# Mutating a minibinder against an orphan protein from Alteromonadales

The target was an orphan protein from Alteromonadales.

Target sequence: MLSIAEQNKEVHVKSYCQSWLRLLSLQKFNEAQKLLDCPNSCGETWTEAKLKFAVQEYYNNTSAVTFQNEDLSKCSSEYLETESGNLIFGFYLPSNSEITDLTVEFEFIPQGNGFYAATINDVHVL

Starting binder sequence: GLSVEELRKLAEEMRKIARPIITKDRFKYFEMKFNKVLNELEKAEDPKEKAKLQKRHSRFHAANTRMSIKHLAAR

Predicted structure:
């Protein structure tokens, strides 16, 4: 769960997603999944299997999938704070030794008192 | 490959399909993302870079279709 003091929300969101990506790069998929606090608005939970399948579809093959802990502050990303107070952050997924154009779309849902529940809405080509 | 004009029409069609299906917050994100990628394509002058951007854009329809199917299956 993300906790911030109302300042530098984008920096904190980036850091949270960086932690998630680091865990993937270390093959700590169960720990990475614990950073996802709830299913998304479609009732999906983005598991190791779903992430690997999305990459395999992207490359149109069934080869093994690895992830790299690329520095998100050095990569293209998109941040939006909505009128509802939700934070949406998209970044390109580093996988199989390249930065793909497969976007991981995180959403952070305010829970009150500076806490946000984190989820992944989709992993998509945009 | 698609022309810049054809990519703009595809993006507009994708926005129309997504608007009634996804949350308002996600739609605003998609709108921002679509505009960013289309602006990059308009500014690209190198034919190799333009072709690379057009390849990314040609995948938009497939991605939007998958999103629509997931949304309907959740409800």
């Amino acid at each position: 769960m993300l906790s911030i003091a109302e300042q530098n929300k984008e920096v904190h969101v980036k850091s949270y997603c960086q932690s998630w990506l680091r865990l993937l790069s270390l093959q700590k998929f169960n720990e990475a999944q614990k950073l996802l606090d709830c299913p998304n608005s479609c009732g999906e939970t983005w598991t190791e299997a779903k992430l690997k399948f999305a990459v395999q579809e992207y490359y149109n093959n069934t080869s093994a999938v690895t992830f790299q802990n690329e520095d998100l502050s050095k990569c293209s990303s998109e941040y939006l704070e909505t009128e509802s107070g939700n934070l949406i952050f998209g970044f390109y997924l580093p996988s199989n030794s390249e930065i793909t154009d497969l976007t991981v779309e995180f959403e952070f849902i305010p829970q009150g008192n500076g806490f946000y529940a984190a989820t992944i809405n989709d992993v998509h080509v945009l | 490959g698609l022309s810049v004009e054809e990519l703009r029409k595809l993006a507009e069609e994708m926005r129309k399909i997504a608007r009634p299906i996804i949350t308002k917050d996600r739609f605003k994100y998609f709108e921002m993302k679509f505009n960013k990628v289309l602006n990059e394509l308009e500014k690209a002058e190198d034919p190799k870079e333009k072709a690379k951007l057009q390849k990314r854009h040609s995948r938009f329809h497939a991605a939007n279709t998958r999103m629509s199917i997931k949304h309907l299956a959740a409800r």

Every structure and binding effect described here was computed, and none was measured.

Trial 1. With the starting design as the baseline, binder phenylalanine 30 was mutated to tyrosine. From helix 2, the phenylalanine had rested against the target's His124 and Leu126. The mutation probably impaired binding, according to the prediction, and was dropped. The variant could not be placed reliably on the target, so no contacts were available to explain why an added hydroxyl hurt in this sequence.

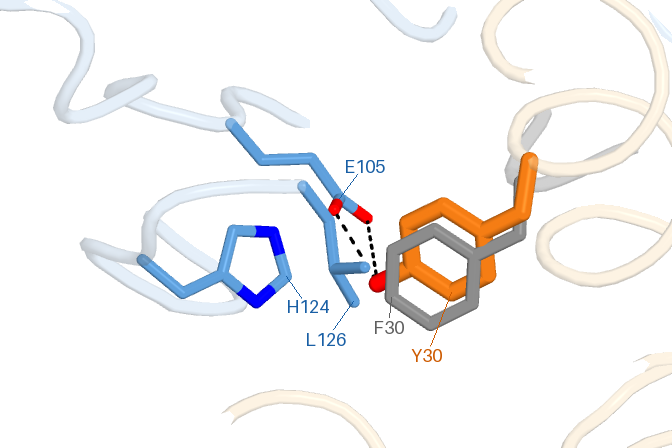
Phenylalanine 30 to tyrosine near target Glu105, His124 and Leu126, with the old side chain gray, the new one orange and target residues blue. Dashes in these pictures mark polar contacts in a single prediction; some don't hold up in repeat predictions, and the text doesn't count them.

Trial 2. Binder lysine 28, in helix 2, was mutated to glutamate. The lysine had only grazed the target's Leu80. For this variant, the predicted strength of binding grew greatly, and it became the baseline. Glu28 lay against target Thr82 and Glu83 and hydrogen-bonded to the backbone of Glu83. These contacts apparently outweighed both the repulsion between the two glutamates and the loss of a salt bridge from binder Arg56 to target Asp101.

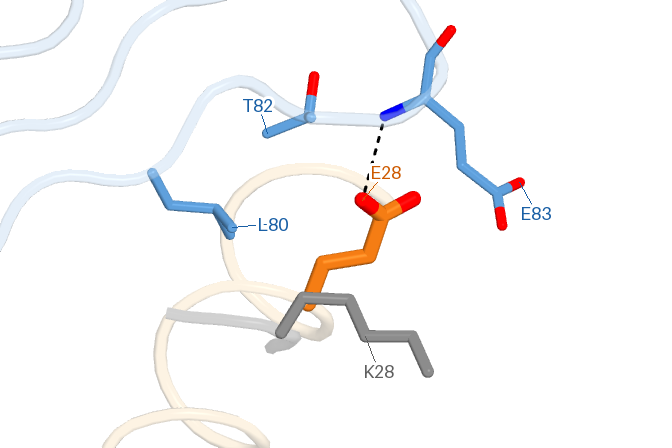
Lysine 28 to glutamate, with target Leu80, Thr82 and Glu83.

Trial 3. Binder tyrosine 29, in helix 2, was mutated to valine. The tyrosine had contacted target Glu78, Leu80, Ile88 and Glu105 and hydrogen-bonded to the backbone at Glu78 and Gly90. The variant was predicted to be strongly affinity-lowering and was set aside. No dependable model of the complex emerged. A short, branched valine presumably could not reach across these strands, and it had no hydroxyl to offer their backbone.

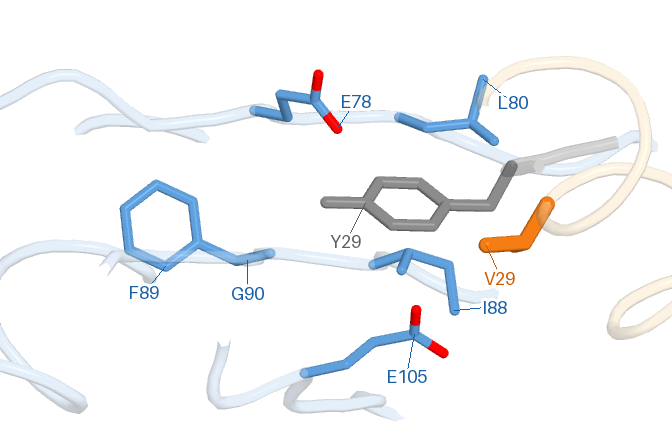
Tyrosine 29 to valine, with target Glu78, Leu80, Ile88, Gly90 and Glu105.

Trial 4. Two binder mutations came together: glutamate 28 to arginine and arginine 66 to lysine. Glu28 had held target Thr82 and Glu83, while Arg66, in helix 3, had touched target His124 and formed a salt bridge with Asp122. The computed result read as a large loss in affinity, so neither was kept. The binder's placement was uncertain. Losing the Glu28 backbone hydrogen bond was a plausible cause, but this trial could not separate the two mutations.

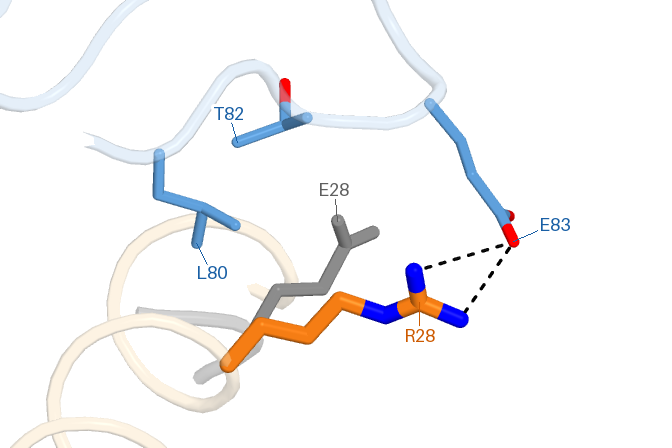
Glutamate 28 to arginine, with target Leu80, Thr82 and Glu83.

Trial 5. Binder lysine 70, in helix 3, was mutated to tyrosine. The lysine had lain against target Cys42 and Glu44, forming salt bridges with Glu44 and Asp122. The mutation made predicted binding weaker, and the baseline stood. Tyr70 found no lasting partner, and binder Lys33 lost its salt bridge to target Glu78. The two acidic residues near position 70 probably suited a flexible, positive side chain better than a neutral ring.

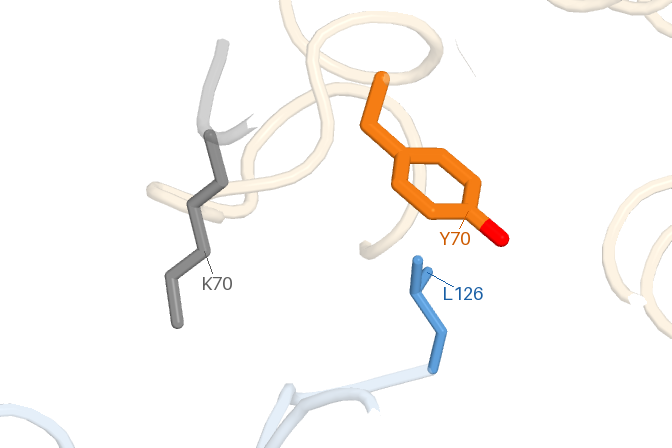
Lysine 70 to tyrosine, with the old binder laid onto the new pose and target Leu126 drawn.

Trial 6. Binder arginine 26 was mutated to tyrosine, and arginine 56 to proline. Arg26, in helix 2, had formed a salt bridge with target Glu105 and touched Asn121; Arg56, in helix 3, had only brushed target Glu78 and Tyr92. The pair was predicted to impair binding severely and was discarded. Tyr26 still met target Glu105 and Asn121 but made no salt bridge, and Pro56 touched target Asp101. Binder Tyr29 lost both its hydrogen bonds to the target backbone. The missing charge, a proline straining the helix, or both could have been responsible.

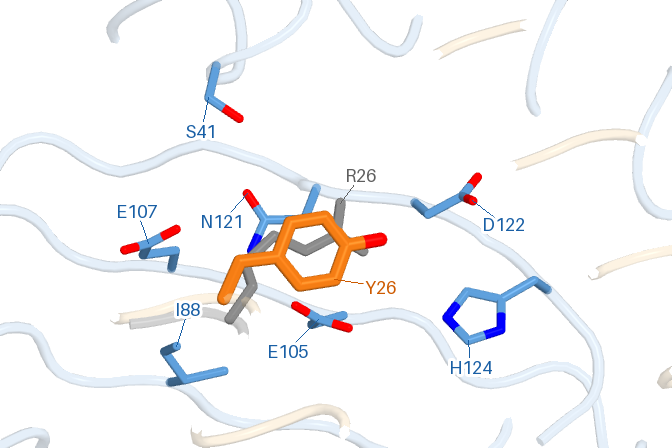
Arginine 26 to tyrosine, with target Ser41, Glu105, Glu107 and Asn121.

Trial 7. Binder aspartate 25, in helix 2, was mutated to leucine. The aspartate had hydrogen-bonded to target Thr82, Ser84 and Asn86, while sitting near the like charge of Glu107. For the leucine variant, the modelled strength of binding shrank sharply, leaving the baseline unchanged. The complex had no trustworthy arrangement. Leucine's side chain could not form hydrogen bonds, which likely cost more than any relief from charge repulsion repaid.

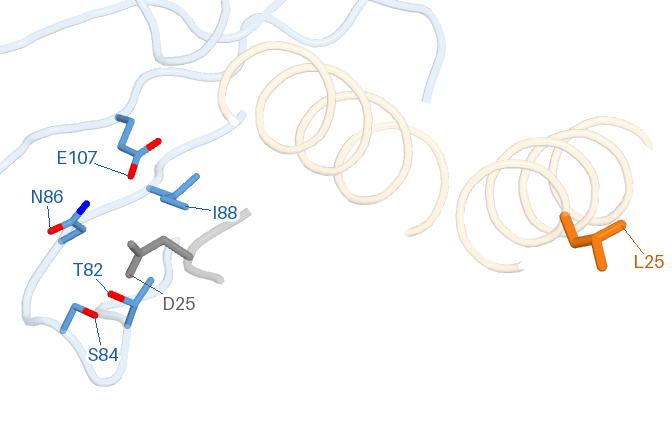
Aspartate 25 to leucine, with the variant laid onto the earlier design's pose beside target Thr82, Ser84, Asn86 and Glu107.

Trial 8. Binder phenylalanine 30 was again mutated to tyrosine, now alongside Glu28. In this baseline the phenylalanine had touched only target Leu126. The variant was predicted to be affinity-enhancing and became the baseline. Tyr30 kept that contact and added hydrogen bonds to target Glu105 and His124, while binder Arg26 and His71 each gained one to target Ser41. Only position 28 distinguished this variant from that of trial 1, so Glu28 may have seated the helix where the hydroxyl could find partners. A mutation's value could thus depend on the surrounding sequence.

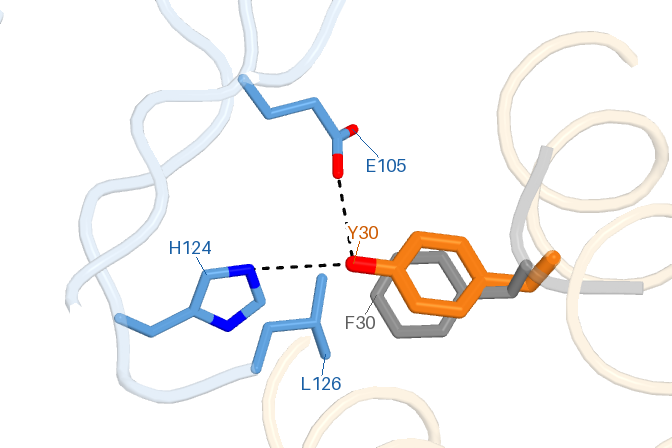
Phenylalanine 30 to tyrosine, with target Glu105, His124 and Leu126.

Trial 9. Binder arginine 26 was mutated to asparagine. The arginine had hydrogen-bonded to target Ser41, paired with the charge of Glu105 and leaned on Asn121. The prediction pointed to a large loss in affinity, and arginine stayed. Asn26 scarcely reached the target, and binder Arg66 lost its salt bridge to target Asp122. Polarity alone seemed insufficient here: the site appeared to need length and positive charge.

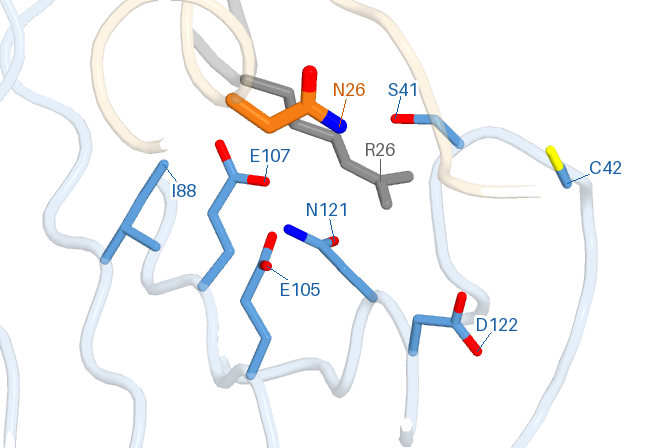
Arginine 26 to asparagine, with target Ser41, Ile88, Glu105 and Asn121.

Trial 10. Binder arginine 26 was mutated to histidine, and glutamate 28 to isoleucine. Arg26 had engaged target Ser41, Glu105 and Asn121, and Glu28 had engaged target Thr82 and Glu83. Together the mutations made computed binding much weaker, and both were dropped. No reliable binding geometry was found. A shorter, mostly neutral histidine would struggle to keep the salt bridge, and an isoleucine side chain could not hydrogen-bond, but the share of each was unknown.

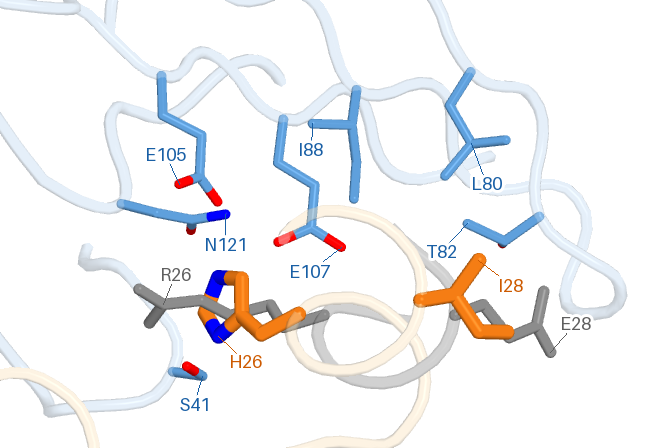
Arginine 26 to histidine and glutamate 28 to isoleucine, with target Ser41, Thr82, Glu105 and Asn121.

Trial 11. Binder tyrosine 29 was mutated to phenylalanine. The tyrosine had covered target Glu78, Leu80, Ile88 and Glu105 and bonded to the backbone of Glu78 and Gly90. The mutation was expected to impair binding greatly and was not kept. Phe29 touched the same four residues but made neither hydrogen bond, and binder Arg26 lost its bond to target Ser41. Since the ring's contacts survived, the hydroxyl was probably what made tyrosine so much more suitable.

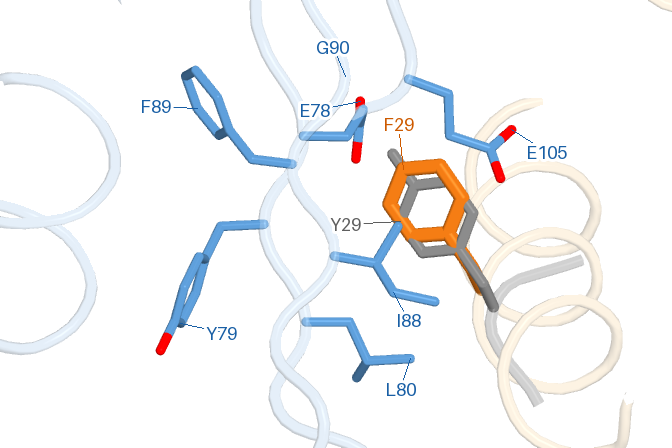
Tyrosine 29 to phenylalanine, with target Glu78, Leu80, Ile88, Gly90 and Glu105.

Trial 12. Binder glutamate 28 was mutated to tyrosine, and methionine 67 to serine. Glu28 had sat against target Thr82 and Glu83, whereas Met67, in helix 3, had hardly touched target Cys42. For this variant, the predicted strength of binding fell steeply, and the baseline held. Its position on the target was unresolved. The more extensive contacts of Glu28 made its replacement the likelier cause, although the serine was never tested alone.

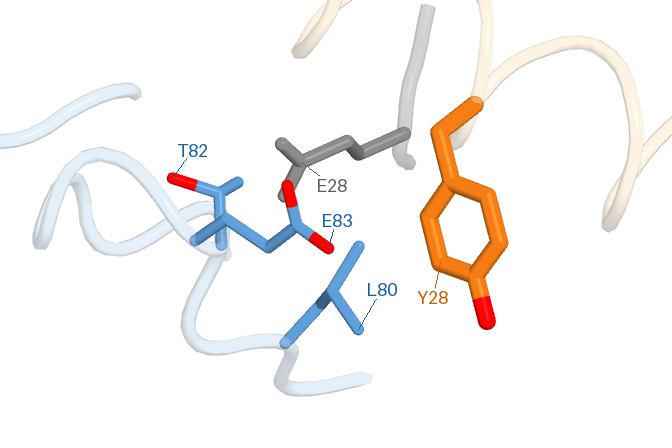
Glutamate 28 to tyrosine, with target Leu80, Thr82 and Glu83.

Trial 13. Binder glutamate 28 was mutated to arginine, this time alone. The glutamate had bonded to the backbone of target Glu83, close to that residue's negative side chain. The variant was computed to be strongly affinity-lowering and was rejected. It settled into no convincing pose. Although a positive charge might seem a natural match for Glu83, both lysine and arginine fared far worse than glutamate, suggesting that the backbone hydrogen bond mattered more than charge pairing.

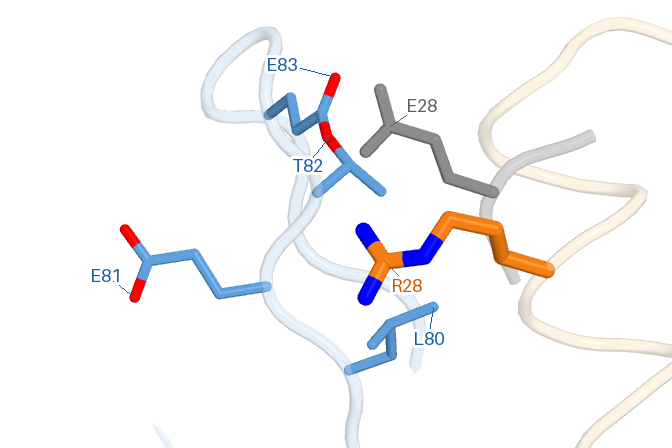
Glutamate 28 to arginine, with target Leu80, Glu81, Thr82 and Glu83.

Trial 14. Binder lysine 33 was mutated to leucine, and phenylalanine 60 to isoleucine. Lys33, in helix 2, had formed a salt bridge with target Glu78, and both it and Phe60, in helix 3, had touched target Leu126. The prediction read as a gain in affinity, and the pair entered the baseline. Leu33 rested on target Glu78, Ile60 only skimmed target Leu126, and binder Met32 gained contact with target Tyr79. Several interactions disappeared, including the bond from binder Tyr29 to the Glu78 backbone, so the contacts did not readily explain the gain. Neither mutation could be credited alone.

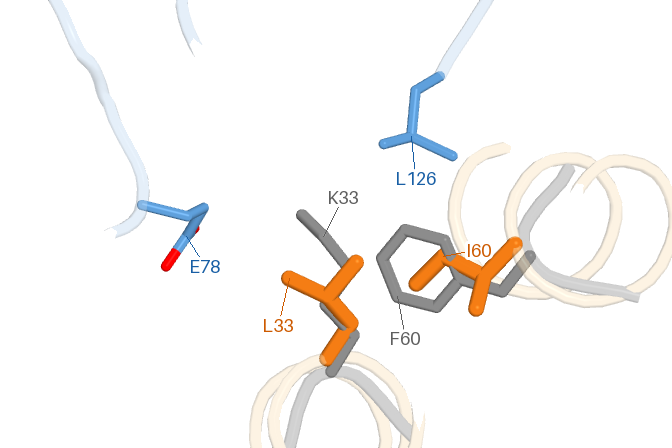
Lysine 33 to leucine and phenylalanine 60 to isoleucine, with target Glu78 and Leu126.

Trial 15. Binder tyrosine 29 was mutated to lysine. The tyrosine had still contacted target Glu78, Leu80, Ile88 and Glu105 and bonded to the Gly90 backbone. The mutation made predicted binding far weaker, so tyrosine remained. The complex could not be modelled with confidence. Even with two target glutamates nearby, a flexible positive chain apparently could not replace a rigid ring tipped with a hydroxyl.

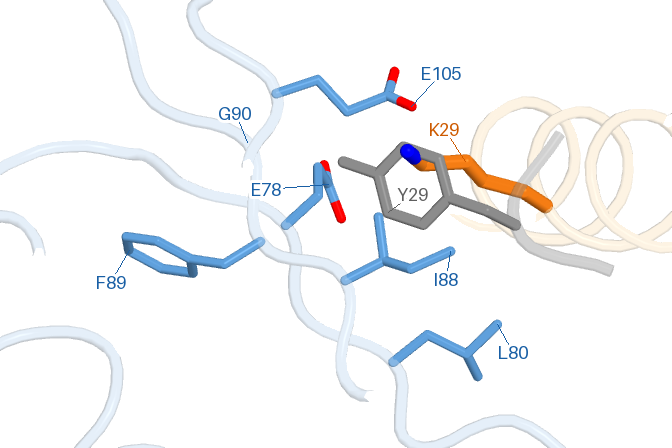
Tyrosine 29 to lysine, with the variant laid onto the earlier design's pose beside target Glu78, Leu80, Ile88, Gly90 and Glu105.

Trial 16. Binder glutamate 28 was mutated to serine, and lysine 70 to glutamine. Glu28 had contacted target Thr82 and Glu83, and Lys70 had formed salt bridges with target Glu44 and Asp122. The pair was predicted to impair binding heavily and was discarded. Both new side chains made only glancing contact, and binder Arg26 and His71 lost their hydrogen bonds to target Ser41. Lost reach at 28 and lost charge at 70 may each have contributed.

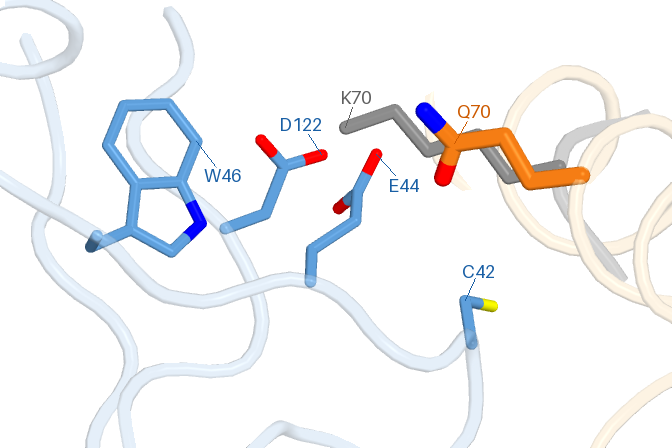
Lysine 70 to glutamine, with target Cys42, Glu44, Trp46 and Asp122.

The best design was the baseline from trial 14, predicted to bind far better than the start and modelled with a confident interface. It carried lysine 28 to glutamate, phenylalanine 30 to tyrosine, lysine 33 to leucine and phenylalanine 60 to isoleucine.

Final binder sequence: GLSVEELRKLAEEMRKIARPIITKDRFEYYEMLFNKVLNELEKAEDPKEKAKLQKRHSRIHAANTRMSIKHLAAR

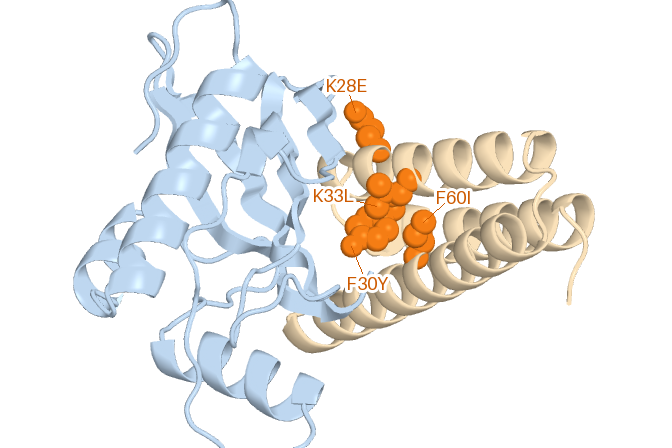
The whole final complex, with the target pale blue, the binder pale orange and side chains that differ from the start as orange spheres.

The predictions favored a binder anchored by polar contacts along helix 2. They preferred aspartate at 25 for hydrogen bonds to target Thr82 and Asn86, a long, positive arginine at 26 for target Glu105, and glutamate at 28 for the backbone of target Glu83. Position 29 needed tyrosine, with its ring on the target's strands and its hydroxyl at their backbone. Tyrosine at 30, reaching target Glu105 and His124, helped once binder Glu28 was present. On helix 3, lysine at 70 suited target Glu44 and Asp122. Binder Leu33 and Ile60 were supported only as a pair.

The predictions argued against shortening these anchors, removing their hydrogen-bonding groups, neutralizing binder positions 26 or 70, or placing a positive residue at 28 or 29 merely because the nearby target surface was acidic.